# Varying a nanobody against a bacterial YwbE family protein

The starting design is a nanobody that sits against a bacterial YwbE family protein using all three binding loops (CDRs) and some framework.

Target sequence: MNGKNRKDIAAGLEVEIVLKQDQRTGKRTRGIVKDILTNSSTHPHGIKVRLTDGQVGRVQEIIRKGQ

Starting nanobody: EVQLVESGGGLVQAGGSLRLSCAASGFTFSDYDMDWYRQAPGKQRVVVASIAYNGIPAYSNSVKGRFTISRDNAKNTVYLQMNSLKPEDTAVYYCAADNLNSPRPGGPDYWGQGTQVTVSS

Predicted complex (target, then binder):
Amino acid sequence: MNGKNRKDIAAGLEVEIVLKQDQRTGKRTRGIVKDILTNSSTHPHGIKVRLTDGQVGRVQEIIRKGQ
Amino acid sequence: EVQLVESGGGLVQAGGSLRLSCAASGFTFSDYDMDWYRQAPGKQRVVVASIAYNGIPAYSNSVKGRFTISRDNAKNTVYLQMNSLKPEDTAVYYCAADNLNSPRPGGPDYWGQGTQVTVSS
């Protein structure tokens, strides 16, 4: 599931984000959402979040328990 | 002091084109992602186009293929070329700047005051 829709994202979900320094490479950082920082219902580059470890970036994928 | 000043709005017939500009000052423009939002009467403000600080654009599905966002870091300016305009594109268009490193809640760090685009049938 992509990270472009704010309604699909909630605190506690596991996600992959892109950090600012990784925007050129597209490298993804995996973590748990703490806060949603985008007010808009969508963002075409991905919803901005803060992870529980303090990192900030745009959600590229919401991880499902495959599990 | 930070300023974002939009220009280029106006009245245009359906099928026509407009080019919006947003001149930025008071911050390091090349470090910021730049977004174009729009807000139609009675609706929420939504992102229609975004260009990352590294120049990679992205678009909402509603404007993809019709709008082109670009930036000129030498002029501290972001542009929105709007082609094949529809009455549904009628809105106030806002320029916004967001540094992805900012943990600030509430969306972009800086906003312009907006420019009206009206598309008549």
């Amino acid at each position: 599931m992509n990270g472009k829709n704010r309604k699909d994202i909630a605190a506690g979900l596991e996600v992959e984000i892109v950090l600012k320094q990784d925007q050129r490479t597209g490298k993804r950082t995996r973590g748990i959402v703490k806060d949603i920082l985008t007010n808009s219902s969508t963002h075409p580059h991905g919803i901005k979040v803060r992870l529980t470890d303090g990192q900030v970036g745009r959600v590229q994928e919401i991880i499902r328990k495959g599990q | 002091e930070v300023q974002l000043v939009e220009s280029g709005g106006g009245l245009v017939q359906a099928g026509g084109s407009l080019r919006l500009s947003c001149a930025a000052s008071g911050f390091t423009f090349s470090d910021y992602d730049m977004d174009w939002y729009r807000q139609a009467p009675g609706k929420q403000r939504v992102v229609v186009a975004s260009i990352a600080y590294n120049g990679i654009p992205a678009y909402s599905n509603s404007v993809k293929g019709r709008f082109t966002i670009s930036r000129d870091n030498a002029k501290n300016t972001v542009y929105l070329q709007m082609n094949s305009l529809k009455p549904e594109d009628t809105a106030v268009y806002y320029c916004a700047a967001d540094n992805l490193n900012s943990p600030r809640p509430g969306g972009p760090d800086y906003w312009g005051q907006g420019t009206q685009v009206t598309v008549s049938s």

All structures and outcomes here come from computation, not measurement. Residues are numbered sequentially along each chain, without an antibody numbering scheme.

The binder's Asp33 and Asp98 form salt bridges with target Arg58, and Asp98 also pairs with target Lys48. CDR2 lies against target Lys20, Gln23, Arg24, Pro44 and His45, while the CDR3 backbone hydrogen-bonds to target Leu37 and Asn39. Each design modifies the best so far, the incumbent, and is compared with it.

## p.Pro105Ala

Does p.Pro105Ala weaken the interaction with the target?

Prediction: No, it is essentially unaffected, and the incumbent stays. Proline and alanine alike only graze target Leu37 from CDR3, suggesting that the ring contributes little.

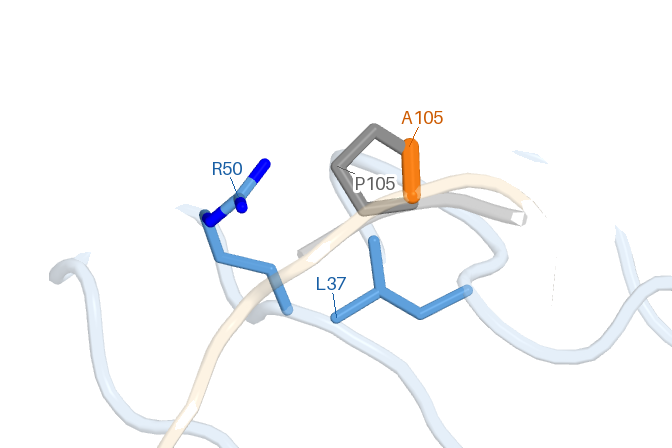
The p.Pro105Ala change beside target Leu37 and Arg50, with the old side chain gray, the new one orange and target residues blue. Here and below, any dashes link polar atoms that lie close in one sampled model; the text counts only contacts that most of the models share.

## p.Ser50Ile and p.Gly107Leu

Do p.Ser50Ile and p.Gly107Leu give a stronger binder, a weaker binder or no change?

Prediction: A far weaker binder, with no reliable placement. In the incumbent, Ser50 in CDR2 hydrogen-bonds to target His45, and Gly107 in CDR3 pairs backbones with target Leu37. Either larger side chain could crowd these close approaches.

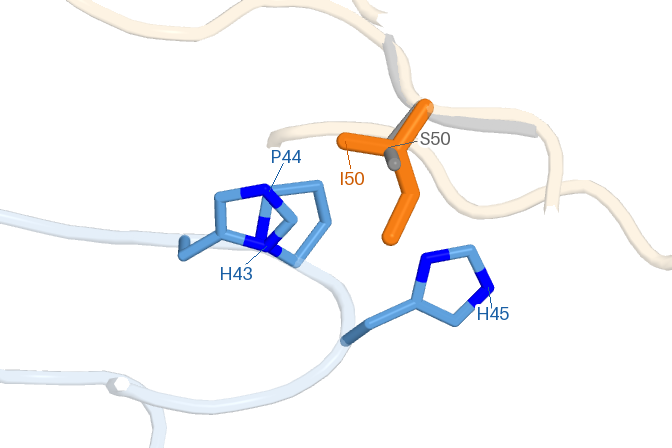
The p.Ser50Ile change, laid onto the incumbent's pose, near target His43, Pro44 and His45.

## p.Tyr53Trp and p.Ala58Ser

Do p.Tyr53Trp and p.Ala58Ser compromise recognition of the target?

Prediction: Yes, recognition suffers. Both CDR2 positions keep most contacts, while Trp53 trades packing against target Gln23 for a hydrogen bond and Ser58 adds one to the backbone of target Pro44. Binder Val47 loses contact with target His43. Lost packing may outweigh the new bonds, but neither change can be singled out.

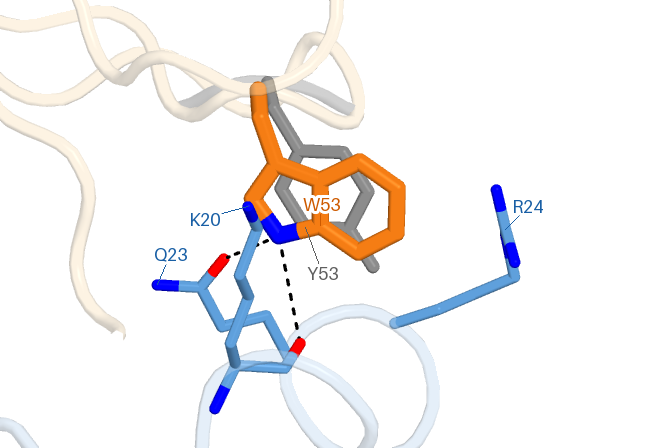
The p.Tyr53Trp change beside target Lys20, Gln23 and Arg24.

## p.Ile56Ser and p.Asn99Asp

For binding, are p.Ile56Ser and p.Asn99Asp a keep or a toss?

Prediction: Either. Binding is unaffected, so the incumbent stays. CDR2 position 56 holds target His45 through its backbone, which serine preserves. In CDR3, Asp99 turns a hydrogen bond to target Lys20 into a salt bridge without evident benefit.

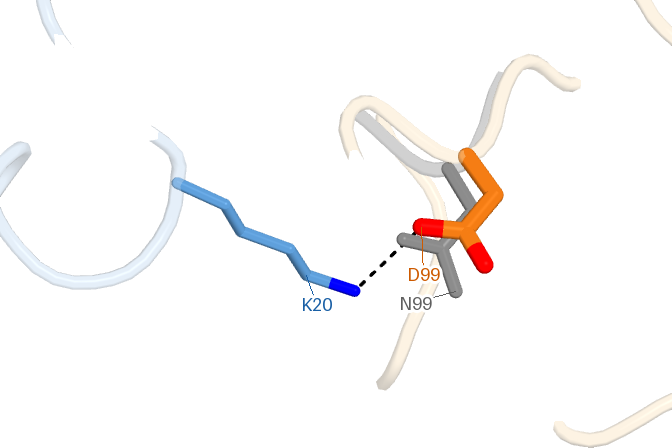
The p.Asn99Asp change beside target Lys20.

## p.Asp35Glu and p.Tyr59Trp

Are p.Asp35Glu and p.Tyr59Trp tolerated without loss of affinity?

Prediction: Yes, with affinity unchanged, and the incumbent stays. In CDR1, the longer Glu35 keeps aspartate's contacts with target His43 and reaches target Arg58, though that salt bridge brings no apparent gain. Either ring at CDR2 position 59 only brushes target Pro44.

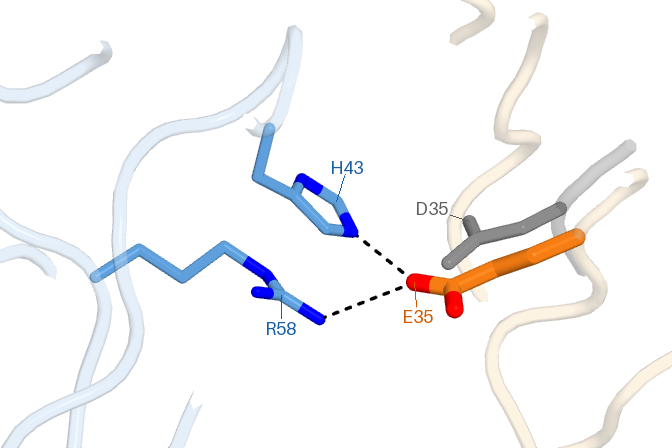
The p.Asp35Glu change beside target His43 and Arg58.

## p.Asp33Gly and p.Ser50Asp

Do p.Asp33Gly and p.Ser50Asp weaken the interaction?

Prediction: Yes, it weakens. Glycine removes the CDR1 salt bridge to target Arg58. Binder Asp50 keeps a hydrogen bond to target His45 and adds packing against it and target His43, so the missing bridge is the likelier cause.

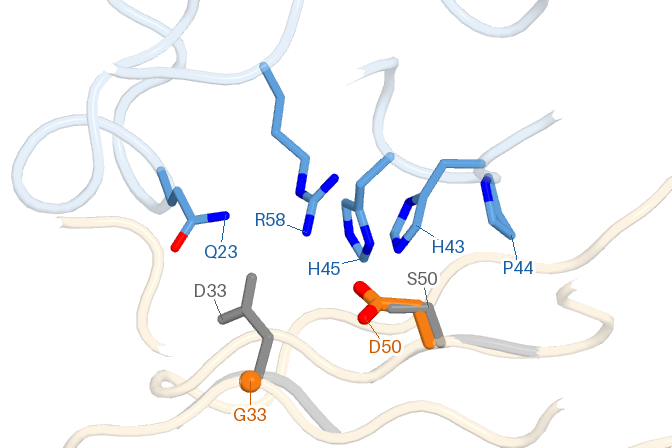
The p.Ser50Asp and p.Asp33Gly changes near target His43, His45 and Arg58.

## p.Asp33Tyr and p.Ala52Tyr

Where do p.Asp33Tyr and p.Ala52Tyr belong: stronger binder, weaker binder or no change?

Prediction: Much weaker binder, lacking a dependable pose. Binder Tyr33 cannot replace aspartate's salt bridge to target Arg58. In CDR2, Ala52 only skims target Gln23 and His45, and two new rings may overfill this region.

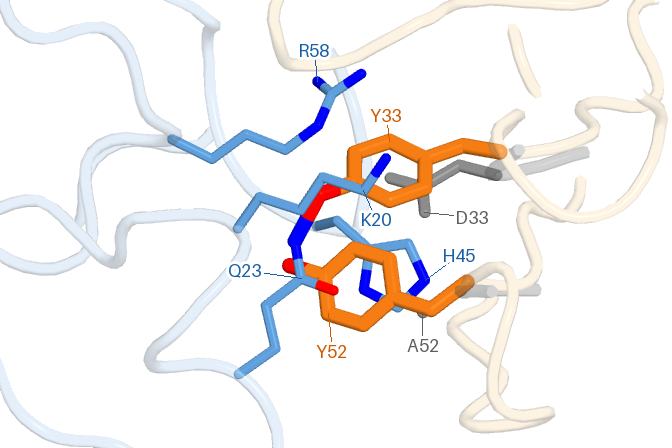
The p.Asp33Tyr and p.Ala52Tyr changes near target Lys20, Gln23, His45 and Arg58.

## p.Ser50Arg and p.Asn101His

Do p.Ser50Arg and p.Asn101His compromise recognition?

Prediction: Yes, severely, and the new contacts are uncertain. The incumbent's Ser50 bonds to target His45, and its CDR3 Asn101 rests against target Lys20. A long, positive arginine plausibly fits badly in serine's place, though the new histidine may contribute.

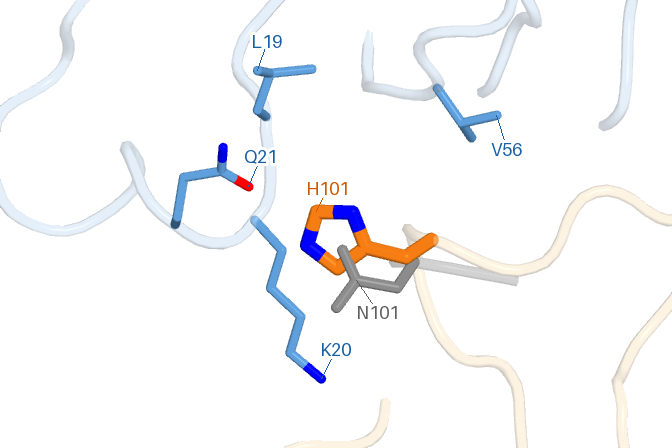
The p.Asn101His change near target Leu19, Lys20, Gln21 and Val56.

## p.Asp35Tyr and p.Ser102Glu

Keep or toss p.Asp35Tyr with p.Ser102Glu?

Prediction: Toss; binding worsens greatly, and no convincing complex emerges. In the incumbent, Asp35 bonds to target His43 and the CDR3 backbone at Ser102 bonds to target Lys48. Tyrosine may be too bulky where glutamate fits, or Glu102 may disturb its loop.

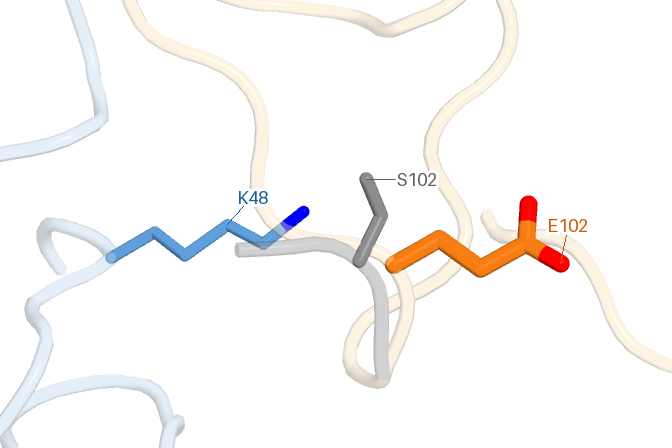
The p.Ser102Glu change beside target Lys48.

## p.Tyr53Phe

Is p.Tyr53Phe tolerated without loss of affinity?

Prediction: Yes, with affinity unchanged, and the incumbent stays. Removing the hydroxyl loses a hydrogen bond to the backbone of target Lys20, but the ring still lies against target Lys20 and Gln23. Packing appears to matter more than that bond.

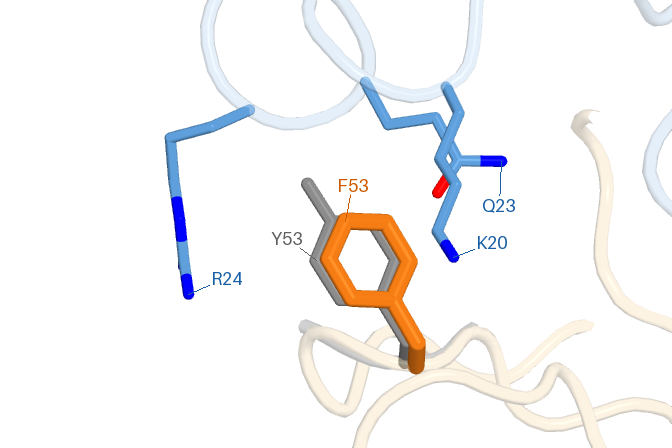
The p.Tyr53Phe change beside target Lys20, Gln23 and Arg24.

## p.Gly106Val

Does p.Gly106Val weaken the interaction?

Prediction: No, it tightens, and this design becomes the incumbent. In CDR3, glycine's backbone hydrogen bond to target Asn39 gives way to valine packing against target Leu37 and Asn39. The added nonpolar contact seems to outweigh that bond and some contacts lost by binder Asn99 and Leu100.

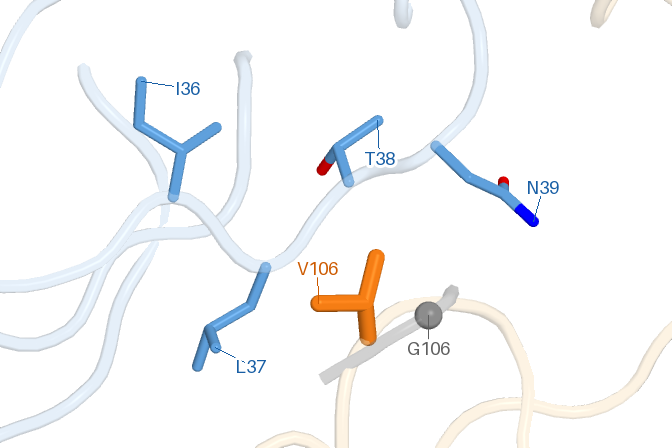
The p.Gly106Val change beside target Ile36, Leu37, Thr38 and Asn39.

## p.Tyr53Glu and p.Pro57Val

Do p.Tyr53Glu and p.Pro57Val make binding stronger, weaker or no different?

Prediction: Far weaker. Binder Glu53 gains a salt bridge to target Lys20 but loses tyrosine's bond to that residue's backbone and its packing against target Gln23. Binder Asn99 also loses its bond to target Lys20. CDR2 position 57 scarcely meets target His45 either way. Losing the ring may be responsible, although replacing proline could also alter the loop.

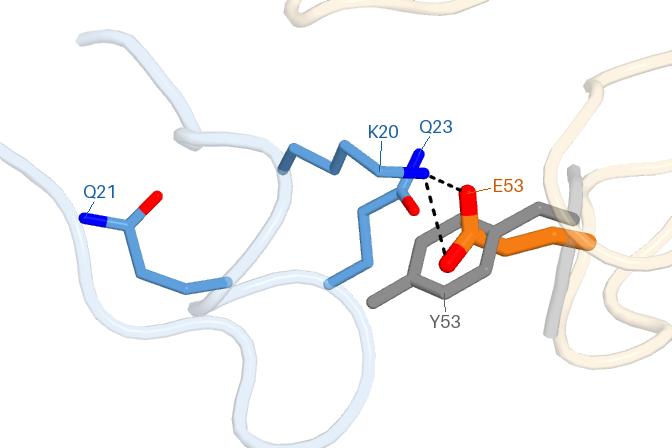
The p.Tyr53Glu change beside target Lys20, Gln21 and Gln23.

## p.Asp98Tyr

Does p.Asp98Tyr compromise recognition?

Prediction: Yes, drastically, leaving no trustworthy pose. Asp98 in CDR3 bridges target Lys48 and Arg58, which a bulky, neutral tyrosine cannot do. This lone change suggests that a compact acid here anchors the interface.

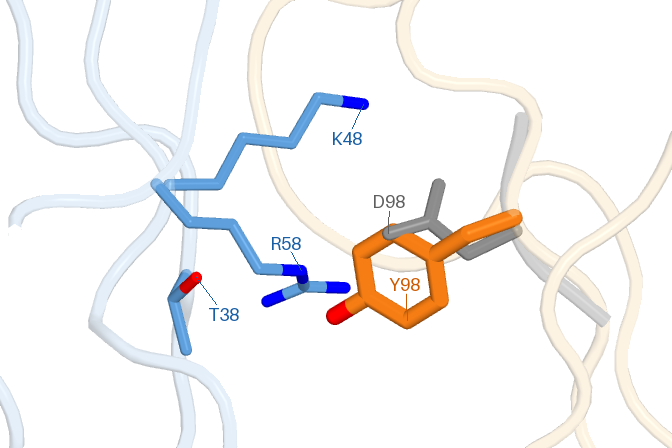
The p.Asp98Tyr change near target Thr38, Lys48 and Arg58.

## p.Ile56Thr

Binding-wise, is p.Ile56Thr a keep or a toss?

Prediction: Either. Binding is unaffected, and the incumbent stays. As with serine, the backbone bond to target His45 survives, so the side chain appears secondary.

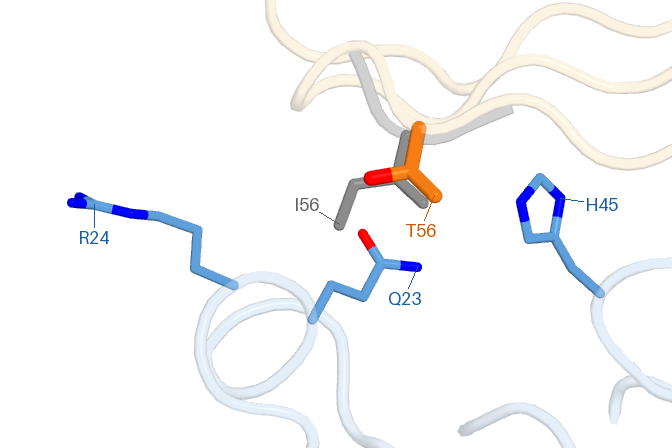
The p.Ile56Thr change near target Gln23, Arg24 and His45.

## p.Ala52Leu and p.Arg104Lys

Are p.Ala52Leu and p.Arg104Lys tolerated without loss of affinity?

Prediction: Yes, and affinity even improves, so both join Val106 in the new incumbent. Binder Leu52 nestles against target Gln23 and His45, which alanine hardly reaches. In CDR3, Arg104 has no steady partner, while Lys104 sits near the like charge of target Lys48. Elsewhere, binder Ser50 now bonds to target His45 through its backbone, and binder Gly107 gains a backbone bond to target Lys48. Leucine filling a gap is a plausible explanation, but neither change is tested alone.

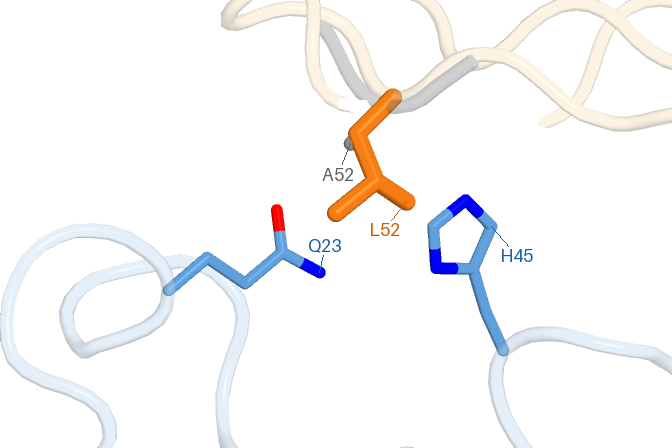
The p.Ala52Leu change beside target Gln23 and His45.

## p.Asn54His

Does p.Asn54His weaken the interaction?

Prediction: No, it is essentially unaffected, and the incumbent stays. In CDR2, Asn54 now only grazes target Gln23 and Arg24. Histidine leans against that arginine, but the contact seems to add little.

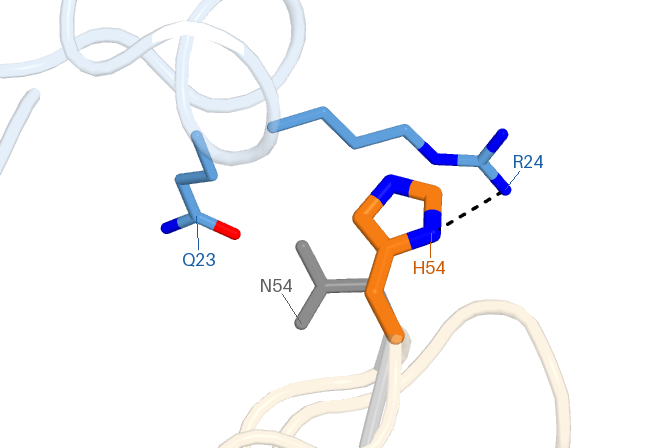
The p.Asn54His change beside target Gln23 and Arg24.

## p.Asp35Glu

Does p.Asp35Glu alone give a stronger binder, a weaker binder or no change?

Prediction: No change, and the incumbent stays. Binder Glu35 retains the bond to target His43, packs against it and gains a salt bridge to target Arg58. Binder Asp33 loses its own bridge to that arginine, so the effects may cancel.

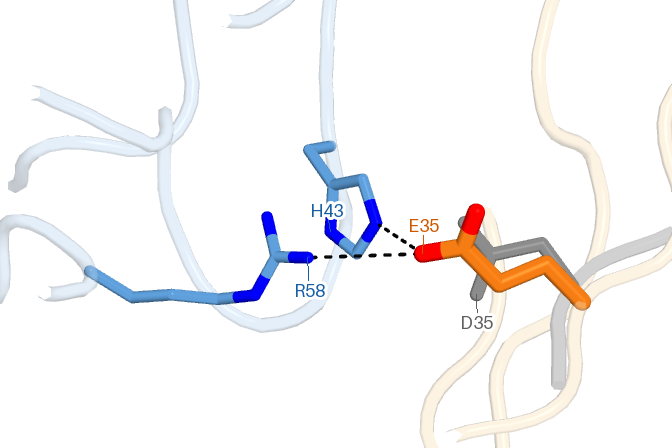
The p.Asp35Glu change near target His43 and Arg58.

## Which design fares best overall?

The design carrying p.Ala52Leu, p.Arg104Lys and p.Gly106Val leads, and is predicted to bind far better than the start.

Final sequence: EVQLVESGGGLVQAGGSLRLSCAASGFTFSDYDMDWYRQAPGKQRVVVASILYNGIPAYSNSVKGRFTISRDNAKNTVYLQMNSLKPEDTAVYYCAADNLNSPKPVGPDYWGQGTQVTVSS

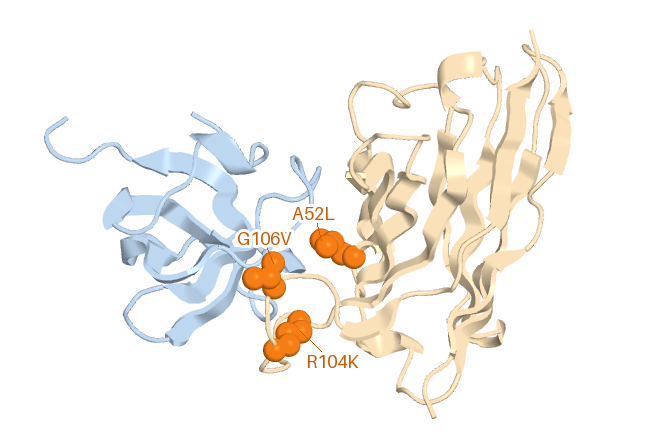
The final complex, with the target pale blue, the binder pale orange and the side chains that differ from the start as orange spheres.

## What does this target want from a binder?

The predictions favor acids facing target Lys48 and Arg58, most clearly binder Asp98 and probably Asp33. Either aspartate or glutamate at binder position 35 suits target His43.

They also favor moderate nonpolar packing: valine at binder position 106 against target Leu37 and Asn39, tyrosine or phenylalanine at 53 against target Lys20 and Gln23, and probably leucine at 52 against target Gln23 and His45. Binder positions 54, 56 and 105 tolerate the replacements tried, and extra salt bridges bring no reliable predicted gain.

The predictions disfavor replacing the binder's Asp98 with tyrosine. Paired changes also caution, less certainly, against removing its acids at 33 and 35, enlarging Ser50 or Gly107, or placing tyrosine at 52 and tryptophan or glutamate at 53.